# Designing a minibinder against Aste57867_8984

The target is the Aste57867_8984 protein from the water mold family Saprolegniaceae, and the sequence shown may be one domain of it.

Target sequence: MADGLSILVSAPYGHTAVDVPTYDEVILIAGGIGITPMLNLVNQARLLGDASKKIHLHWAVRHPDELLCADSLMFSSPFPDNVHAKFYASSAPEAGSVMSETGDQVTFFRGRPNMDEILNNSQQFMGKRVCVLACGPPAMVRDAQIQARSVGLDFHKEVFLL

Starting binder, 81 residues: MSAEERIKELTEAYIESGYSKEAEKALLKVLREEAARLKPDSEAFEEAHELIELFRDYAFHGEHEIAVEIVDALLEVFASQ

This is the structural model for those sequences.
């Protein structure tokens, strides 16, 4: 079912309320399987090829091996130049990498995404329409929501209904 | 006094003291006590403990207004139980 990602993105709750192409930058914050609704947006960026629109993906998992769960869907092609991804493993003792069976290396940071560093960057976002989409553990989503509000970014909570 | 009222009073004291370390410590202690009363391994238990760590991190880095908003999120978690 993870390879049926379009059904999660097309779920009636939340996704139709966000007109992603109208934003200059989109910040995707995913925890665990919350990556699933985000993969459709990343794949749309691959298909559209619009380099003027930037997508920043932050995917946090507990254990580094979880990064390989989306391996064939996420790493089967290079990301377009306008998609920037960072990966985090909260249980890892230090930053590192995992190797997929296809030989792709996935590099990760230790710990959880730092929402202040990700979202409180007025120089990067000045003059741009920016939205934040988050899906994952409740505390992570609340953290992202509070930070986005404090700096004036649009925020949308993506619900994973499965 | 309810835990909700106690936490709100300590939060007000934290703000009024200019986010003093003494008020922070008092607030943190009560937050930890209430989180410990939650059912172990429940979603609420895990969320509360993660939010408490976020409170500590934001307070440590001087992001006190955000730290207070994290306390409001904790109150919502506690109230849902």
């Amino acid at each position: 079912m993870a390879d049926g990602l379009s059904i999660l993105v097309s779920a009636p709750y939340g996704h139709t309320a966000v007109d992603v192409p109208t934003y200059d930058e989109v910040i995707l914050i995913a925890g665990g399987i919350g990556i699933t609704p985000m993969l459709n947006l990343v794949n749309q960026a691959r298909l559209l090829g619009d380099a003027s629109k930037k997508i920043h993906l932050h995917w946090a998992v507990r254990h580094p091996d979880e990064l390989l769960c989306a391996d064939s869907l996420m790493f089967s092609s290079p990301f377009p130049d306008n998609v920037h991804a960072k990966f985090y493993a909260s249980s890892a003792p230090e930053a590192g990498s995992v190797m997929s069976e296809t030989g792709d290396q996935v590099t990760f940071f230790r710990g959880r995404p730092n929402m202040d560093e990700i979202l409180n960057n007025s120089q990067q976002f000045m003059g741009k329409r920016v939205c934040v989409l988050a899906c994952g553990p409740p505390a992570m989503v609340r953290d992202a929501q509070i930070q986005a509000r404090s700096v004036g970014l649009d925020f949308h909570k993506e619900v994973f209904l499965l | 006094m309810s835990a909700e009222e106690r936490i709100k009073e300590l939060t007000e004291a934290y703000i009024e003291s200019g986010y003093s370390k003494e008020a922070e410590k008092a607030l943190l202690k009560v937050l930890r006590e209430e989180a410990a009363r939650l059912k172990p391994d429940s979603e609420a238990f895990e969320e509360a403990h993660e939010l408490i760590e976020l409170f500590r991190d934001y307070a440590f880095h001087g992001e006190h207004e955000i730290a207070v908003e994290i306390v409001d999120a904790l109150l919502e978690v506690f109230a849902s139980q």

The target's site combines helical residues Met115, Asp116, Pro138, Ala139, Met140, Arg142, Asp143, Ile146, Gln147 and Ser150 with loop residues Arg112, Asn114 and Asn120. All structures and binding effects here are computed predictions, not laboratory measurements.

Each variant is built from the best design so far, the incumbent, and compared with it. Swaps are always in the binder, and residues numbered above 100 always belong to the target.

## 1. What do E47F and L54R do to helix 3?

The calculation strongly disfavors this variant, which has no reliable bound pose. In the starting binder, Glu47 rests against Pro138 and Ala139 and forms a salt bridge with Arg142, while Leu54 meets Asp143. Phenylalanine cannot make that bridge, and arginine may be too long for position 54. Either could be responsible.

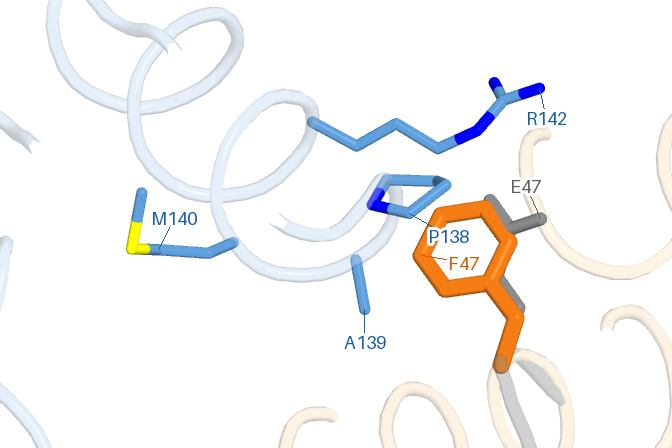
E47F overlaid on the earlier pose near Pro138, Ala139 and Arg142, with the old side chain gray, the new one orange and target residues blue. Only one of the repeated predictions is pictured each time, with dashes for its possible hydrogen bonds; a bond that most other predictions lack is treated as absent in the text.

## 2. How do E50D and L54I fare on the same helix?

They are strongly favored and become the incumbent. The shorter Asp50 gives up glutamate's salt bridge with Arg112 but still touches Ala139. Ile54 keeps leucine's contact with Asp143 and adds Ala139. Branching nearer the backbone may suit that small alanine, though the credit belongs to the pair.

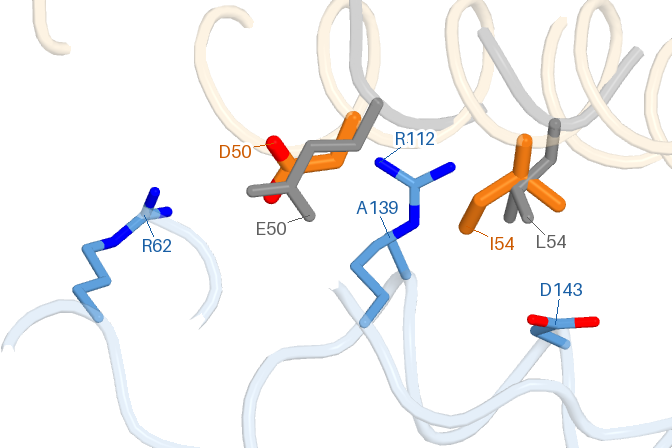
L54I and E50D with target Arg112, Ala139 and Asp143.

## 3. What if E53V comes with I54L?

The result is strongly disfavored, so both swaps are dropped. On helix 3, Glu53 only grazes Arg112, and valine makes no lasting target contact. Leu54 touches Asp143 but loses Ala139. The cost may come from that looser fit, from removing an acid near an arginine, or both.

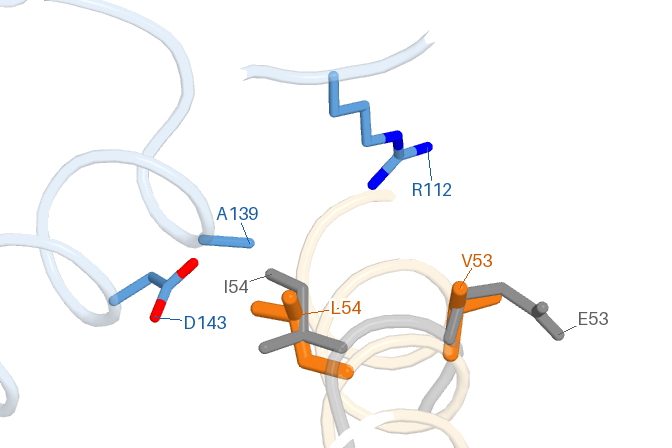
I54L and E53V with Arg112, Ala139 and Asp143.

## 4. What comes of D50V and E69H?

The calculation disfavors them, and the incumbent stays. Val50 touches Ala139 as aspartate does, and His69 on helix 4 retains glutamate's contact with Ile146. Elsewhere, binder Glu46 gains a salt bridge to target Arg62, while Ile54 slips off Ala139. That lost packing may outweigh the new bridge.

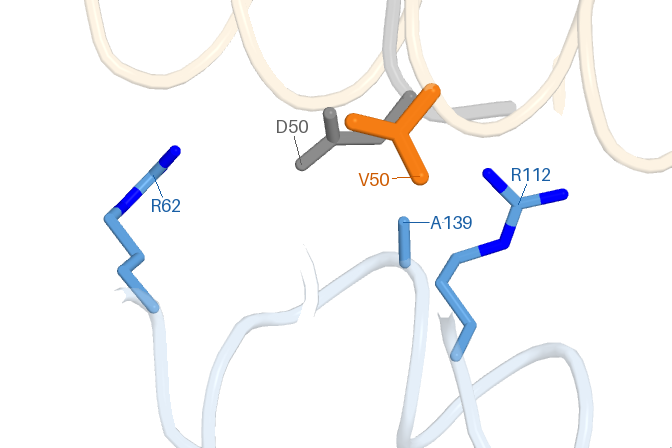
D50V with target Arg62, Arg112 and Ala139.

## 5. How does the binder take H61G and E69P?

This variant is favored and becomes the incumbent. Neither histidine nor glycine at position 61 of helix 3 holds a target contact, and Pro69 lies against Ile146 as glutamate did. The gains come nearby: binder Glu63 hydrogen-bonds to Asn114, Ile66 meets Asp116, and Ile70 meets Asp143. Glycine and proline both alter backbone preferences, so they may reseat the loop and helix 4.

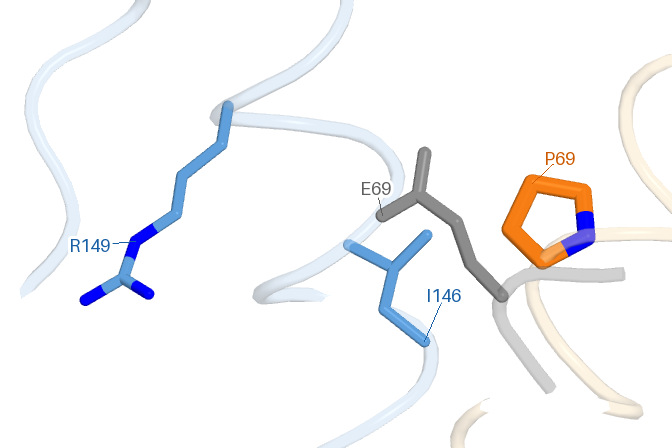
E69P with Ile146 and Arg149.

## 6. What happens with D57I and E76K?

The calculation strongly disfavors the pair and finds no dependable pose. In the incumbent, Asp57 on helix 3 forms a salt bridge with Arg112, and Glu76 on helix 4 forms one with Arg142. Isoleucine removes a partner charge and lysine reverses one, which plausibly leaves both arginines poorly matched.

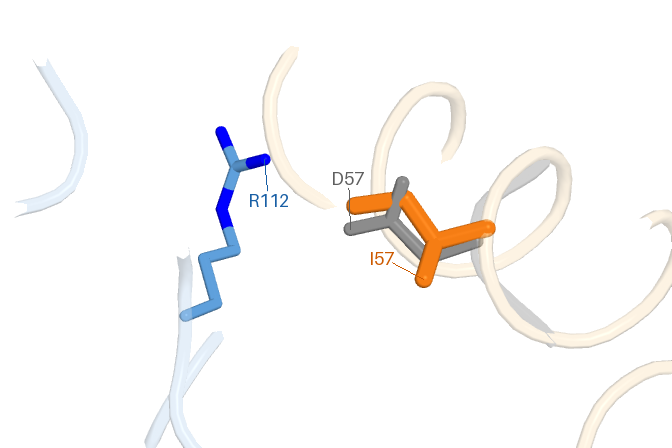
D57I overlaid on the earlier pose beside Arg112.

## 7. How do the rings of E53H and I54Y fare?

They are strongly disfavored, and the binder's placement becomes uncertain. Glu53 only brushes Arg112, but Ile54 sits against Ala139 and Asp143. A tyrosine there may hold the helices apart, although histidine's share of the loss is unknown.

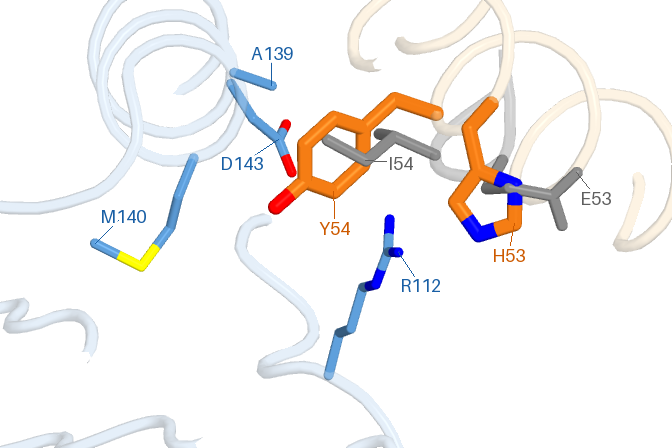
I54Y and E53H with Arg112, Ala139, Met140 and Asp143.

## 8. What follows from Y58E and I66W?

Strongly disfavored, this variant yields no trustworthy complex. Tyr58 on helix 3 leans on Asp143 and hydrogen-bonds to it, while Ile66 on helix 4 touches Asp116. Glutamate would bring negative charge toward an aspartate, and tryptophan may crowd the neighboring contact.

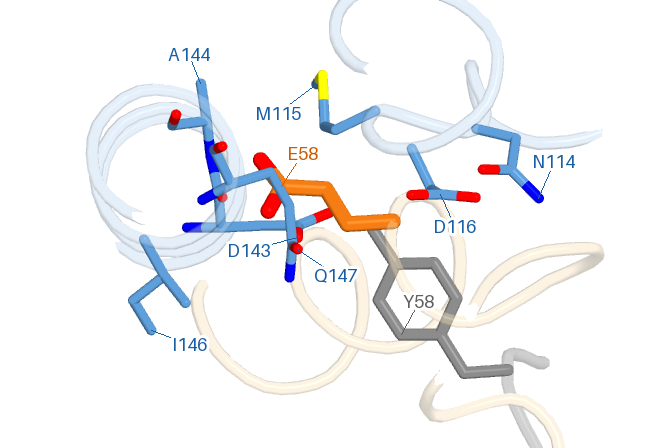
Y58E overlaid on the earlier pose near Asp116, Asp143 and Gln147.

## 9. And E43F together with Y58L?

The calculation strongly disfavors this pair and settles on no convincing pose. Glu43 on helix 3 just reaches Pro138, so it has little contact to lose. Leu58 is uncharged but lacks the ring and hydroxyl that tyrosine presents to Asp143. That loss is a plausible cause, though Phe43 may contribute.

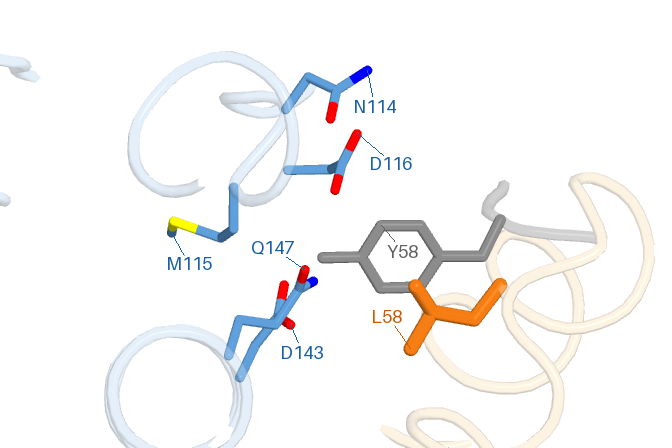
Y58L with Asp116, Asp143 and Gln147.

## 10. Where do L51F and E63T lead?

They lead to a strongly disfavored variant with no clear docking. Leu51 on helix 3 nestles against Ala139 and Arg142, where phenylalanine may be too bulky. In the loop, Glu63 hydrogen-bonds to Asn114 but lies near the like-charged Asp116. Threonine removes that repulsion, yet may be too short to reach Asn114.

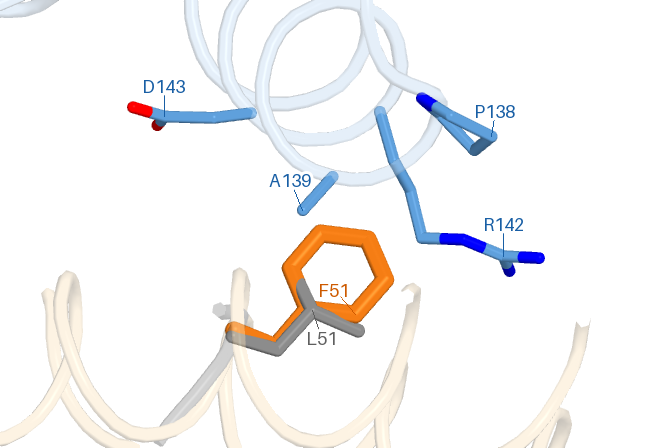
L51F overlaid on the earlier pose near Ala139, Arg142 and Asp143.

## 11. What is the effect of E43Y and E47M?

These helix 3 swaps are strongly disfavored, leaving the pose unresolved. Tyrosine replaces a marginal contact with Pro138. Methionine could mimic Glu47's packing against Pro138 and Ala139, but not its salt bridge with Arg142. This suggests that the charge matters, without clearing Tyr43.

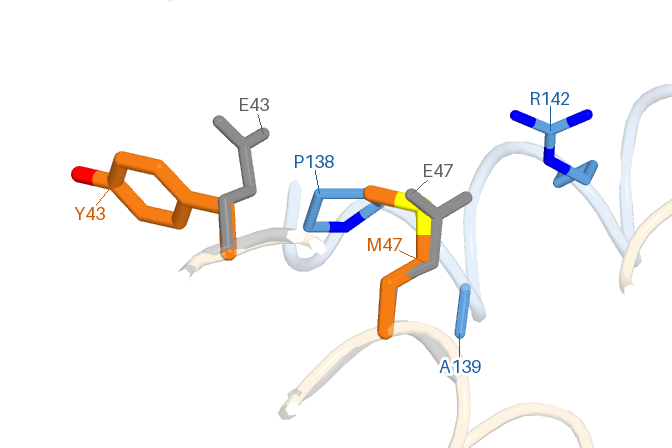
E47M and E43Y overlaid on the earlier pose near Pro138, Ala139 and Arg142.

## 12. What do Y58R and A73F bring?

The calculation strongly disfavors them. Arg58 trades tyrosine's contacts with Asp143 for a salt bridge and hydrogen-bonds to Gln147. On helix 4, Phe73 keeps alanine's contact with Arg142 and adds Ile146. Binder residues 54, 63 and 66 also gain contacts, with Arg112, Asp116 and Ile146 respectively.

However, Glu47 and Asp50 leave Ala139, and Leu51 leaves Arg142. The larger side chains may tilt helix 3 out of its seat, costing more than the new contacts return.

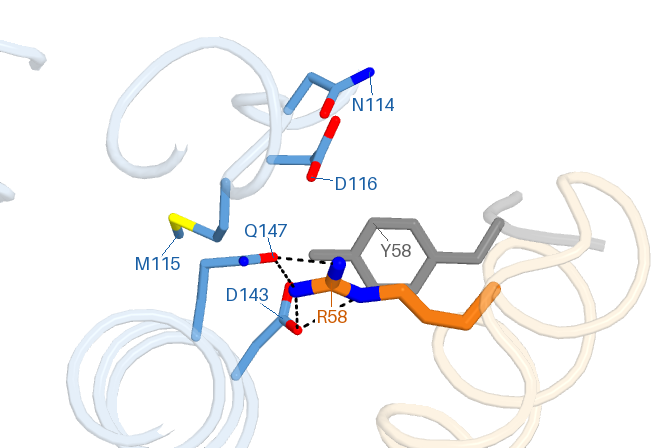
Y58R with Asp116, Asp143 and Gln147.

## 13. How do the modest swaps E47D and A73S fare?

They are strongly disfavored, and no pose is credible. Aspartate keeps Glu47's charge but may lack the reach to cover Pro138 and Ala139 while pairing with Arg142. Serine puts a hydroxyl where Ala73 meets that same arginine, and it forms helices less readily. The effects cannot be separated.

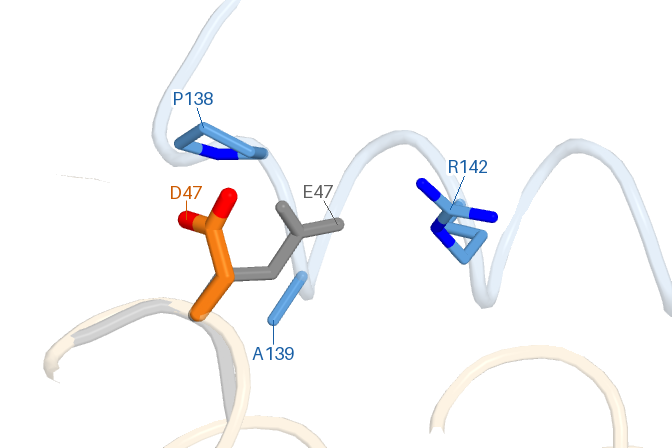
E47D overlaid on the earlier pose near Pro138, Ala139 and Arg142.

## 14. What changes with E63R and I66K?

The calculation favors this variant, making it the incumbent. In the loop, Arg63 gives up glutamate's hydrogen bond to Asn114, but replaces a like-charge encounter with packing and a salt bridge to Asp116. Lys66 keeps isoleucine's contact with Asp116 and also forms a salt bridge to it. Matching this aspartate's charge is the likely benefit of the pair.

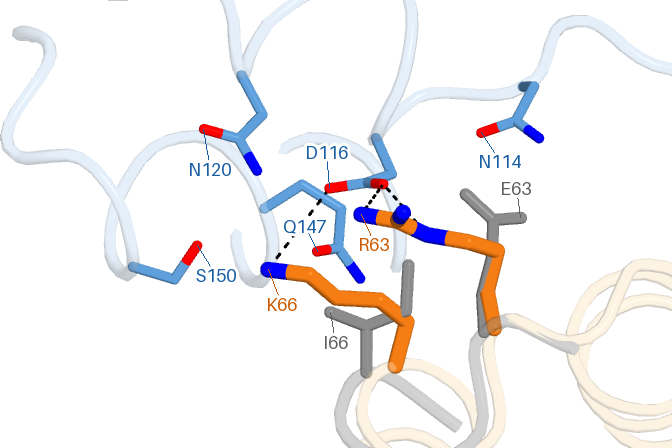
E63R and I66K with Asn114, Asp116 and Asn120.

## 15. What do D57E and Y58F do?

Though chemically conservative, they are strongly disfavored. Glu57 preserves the salt bridge with Arg112. In the incumbent, Tyr58 hydrogen-bonds to Asp143 and the backbone of Asp116, and lies against Asp143 and Gln147. Phe58 loses all of this and only touches Asp116. The missing hydroxyl is the likelier cause, though the longer Glu57 could also shift the fit.

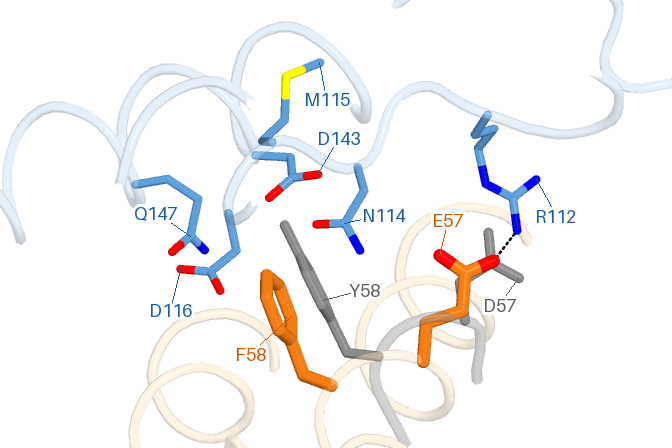
Y58F and D57E with Arg112, Asp116, Asp143 and Gln147.

## 16. What about I54L with R63E?

The calculation strongly disfavors this pair, and the incumbent stands. Here leucine keeps isoleucine's contacts with both Ala139 and Asp143, so the contacts do not explain any cost at position 54. Glu63 loses arginine's packing and salt bridge with Asp116 and brings like charges together again, the more evident liability.

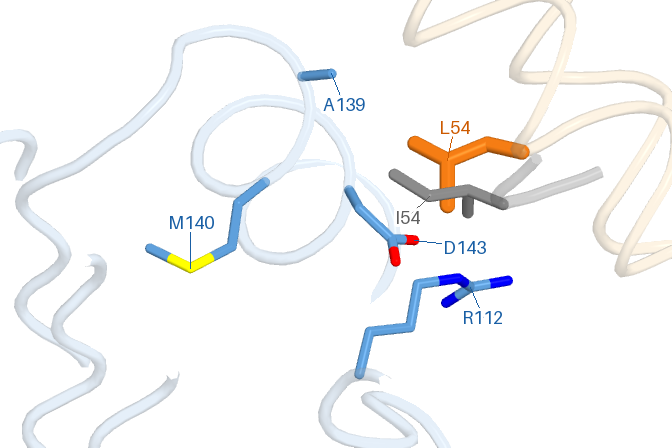
I54L with Arg112, Ala139, Met140 and Asp143.

## The resulting design

The best design is variant 14, carrying E50D, L54I, H61G, E69P, E63R and I66K. The calculation strongly favors it over the start and predicts its interface with confidence.

Final sequence: MSAEERIKELTEAYIESGYSKEAEKALLKVLREEAARLKPDSEAFEEAHDLIEIFRDYAFGGRHEKAVPIVDALLEVFASQ

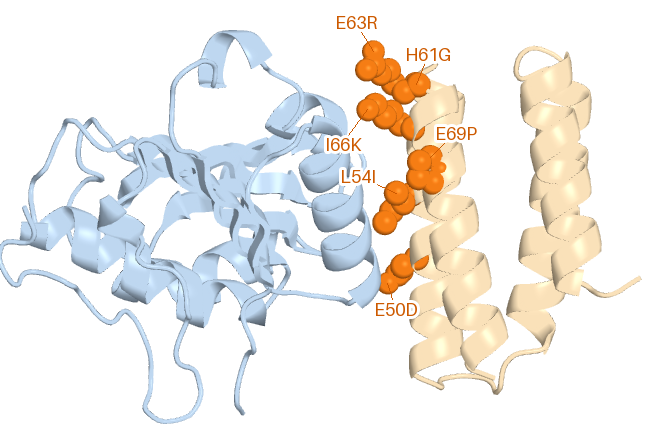
The whole final complex, with the target pale blue, the binder pale orange and side chains that differ from the start as orange spheres.

## What does this target want from a binder?

Because every swap comes paired, preferences at single positions are inferences. The predictions favor charges matched to each part of the site: binder Glu47 and Glu76 facing Arg142, Asp57 facing Arg112, and Arg63 and Lys66 facing Asp116.

Between these, they favor compact packing around Ala139 from Asp50, Leu51 and Ile54, with Ile70 against Asp143. Position 58 appears to need tyrosine, whose ring and hydroxyl together engage Asp143, Gln147 and the Asp116 backbone. Gly61 and Pro69 are favored jointly, perhaps for the shape they give the backbone.

The predictions argue against removing the acids at 47, 57 and 76, shortening Glu47, replacing Tyr58, or placing an acid near Asp116. Variants that add aromatic bulk at 43, 47, 51, 54, 66 or 73 are all disfavored, and extra contacts do not appear to pay when helix 3 loses its fit against Ala139.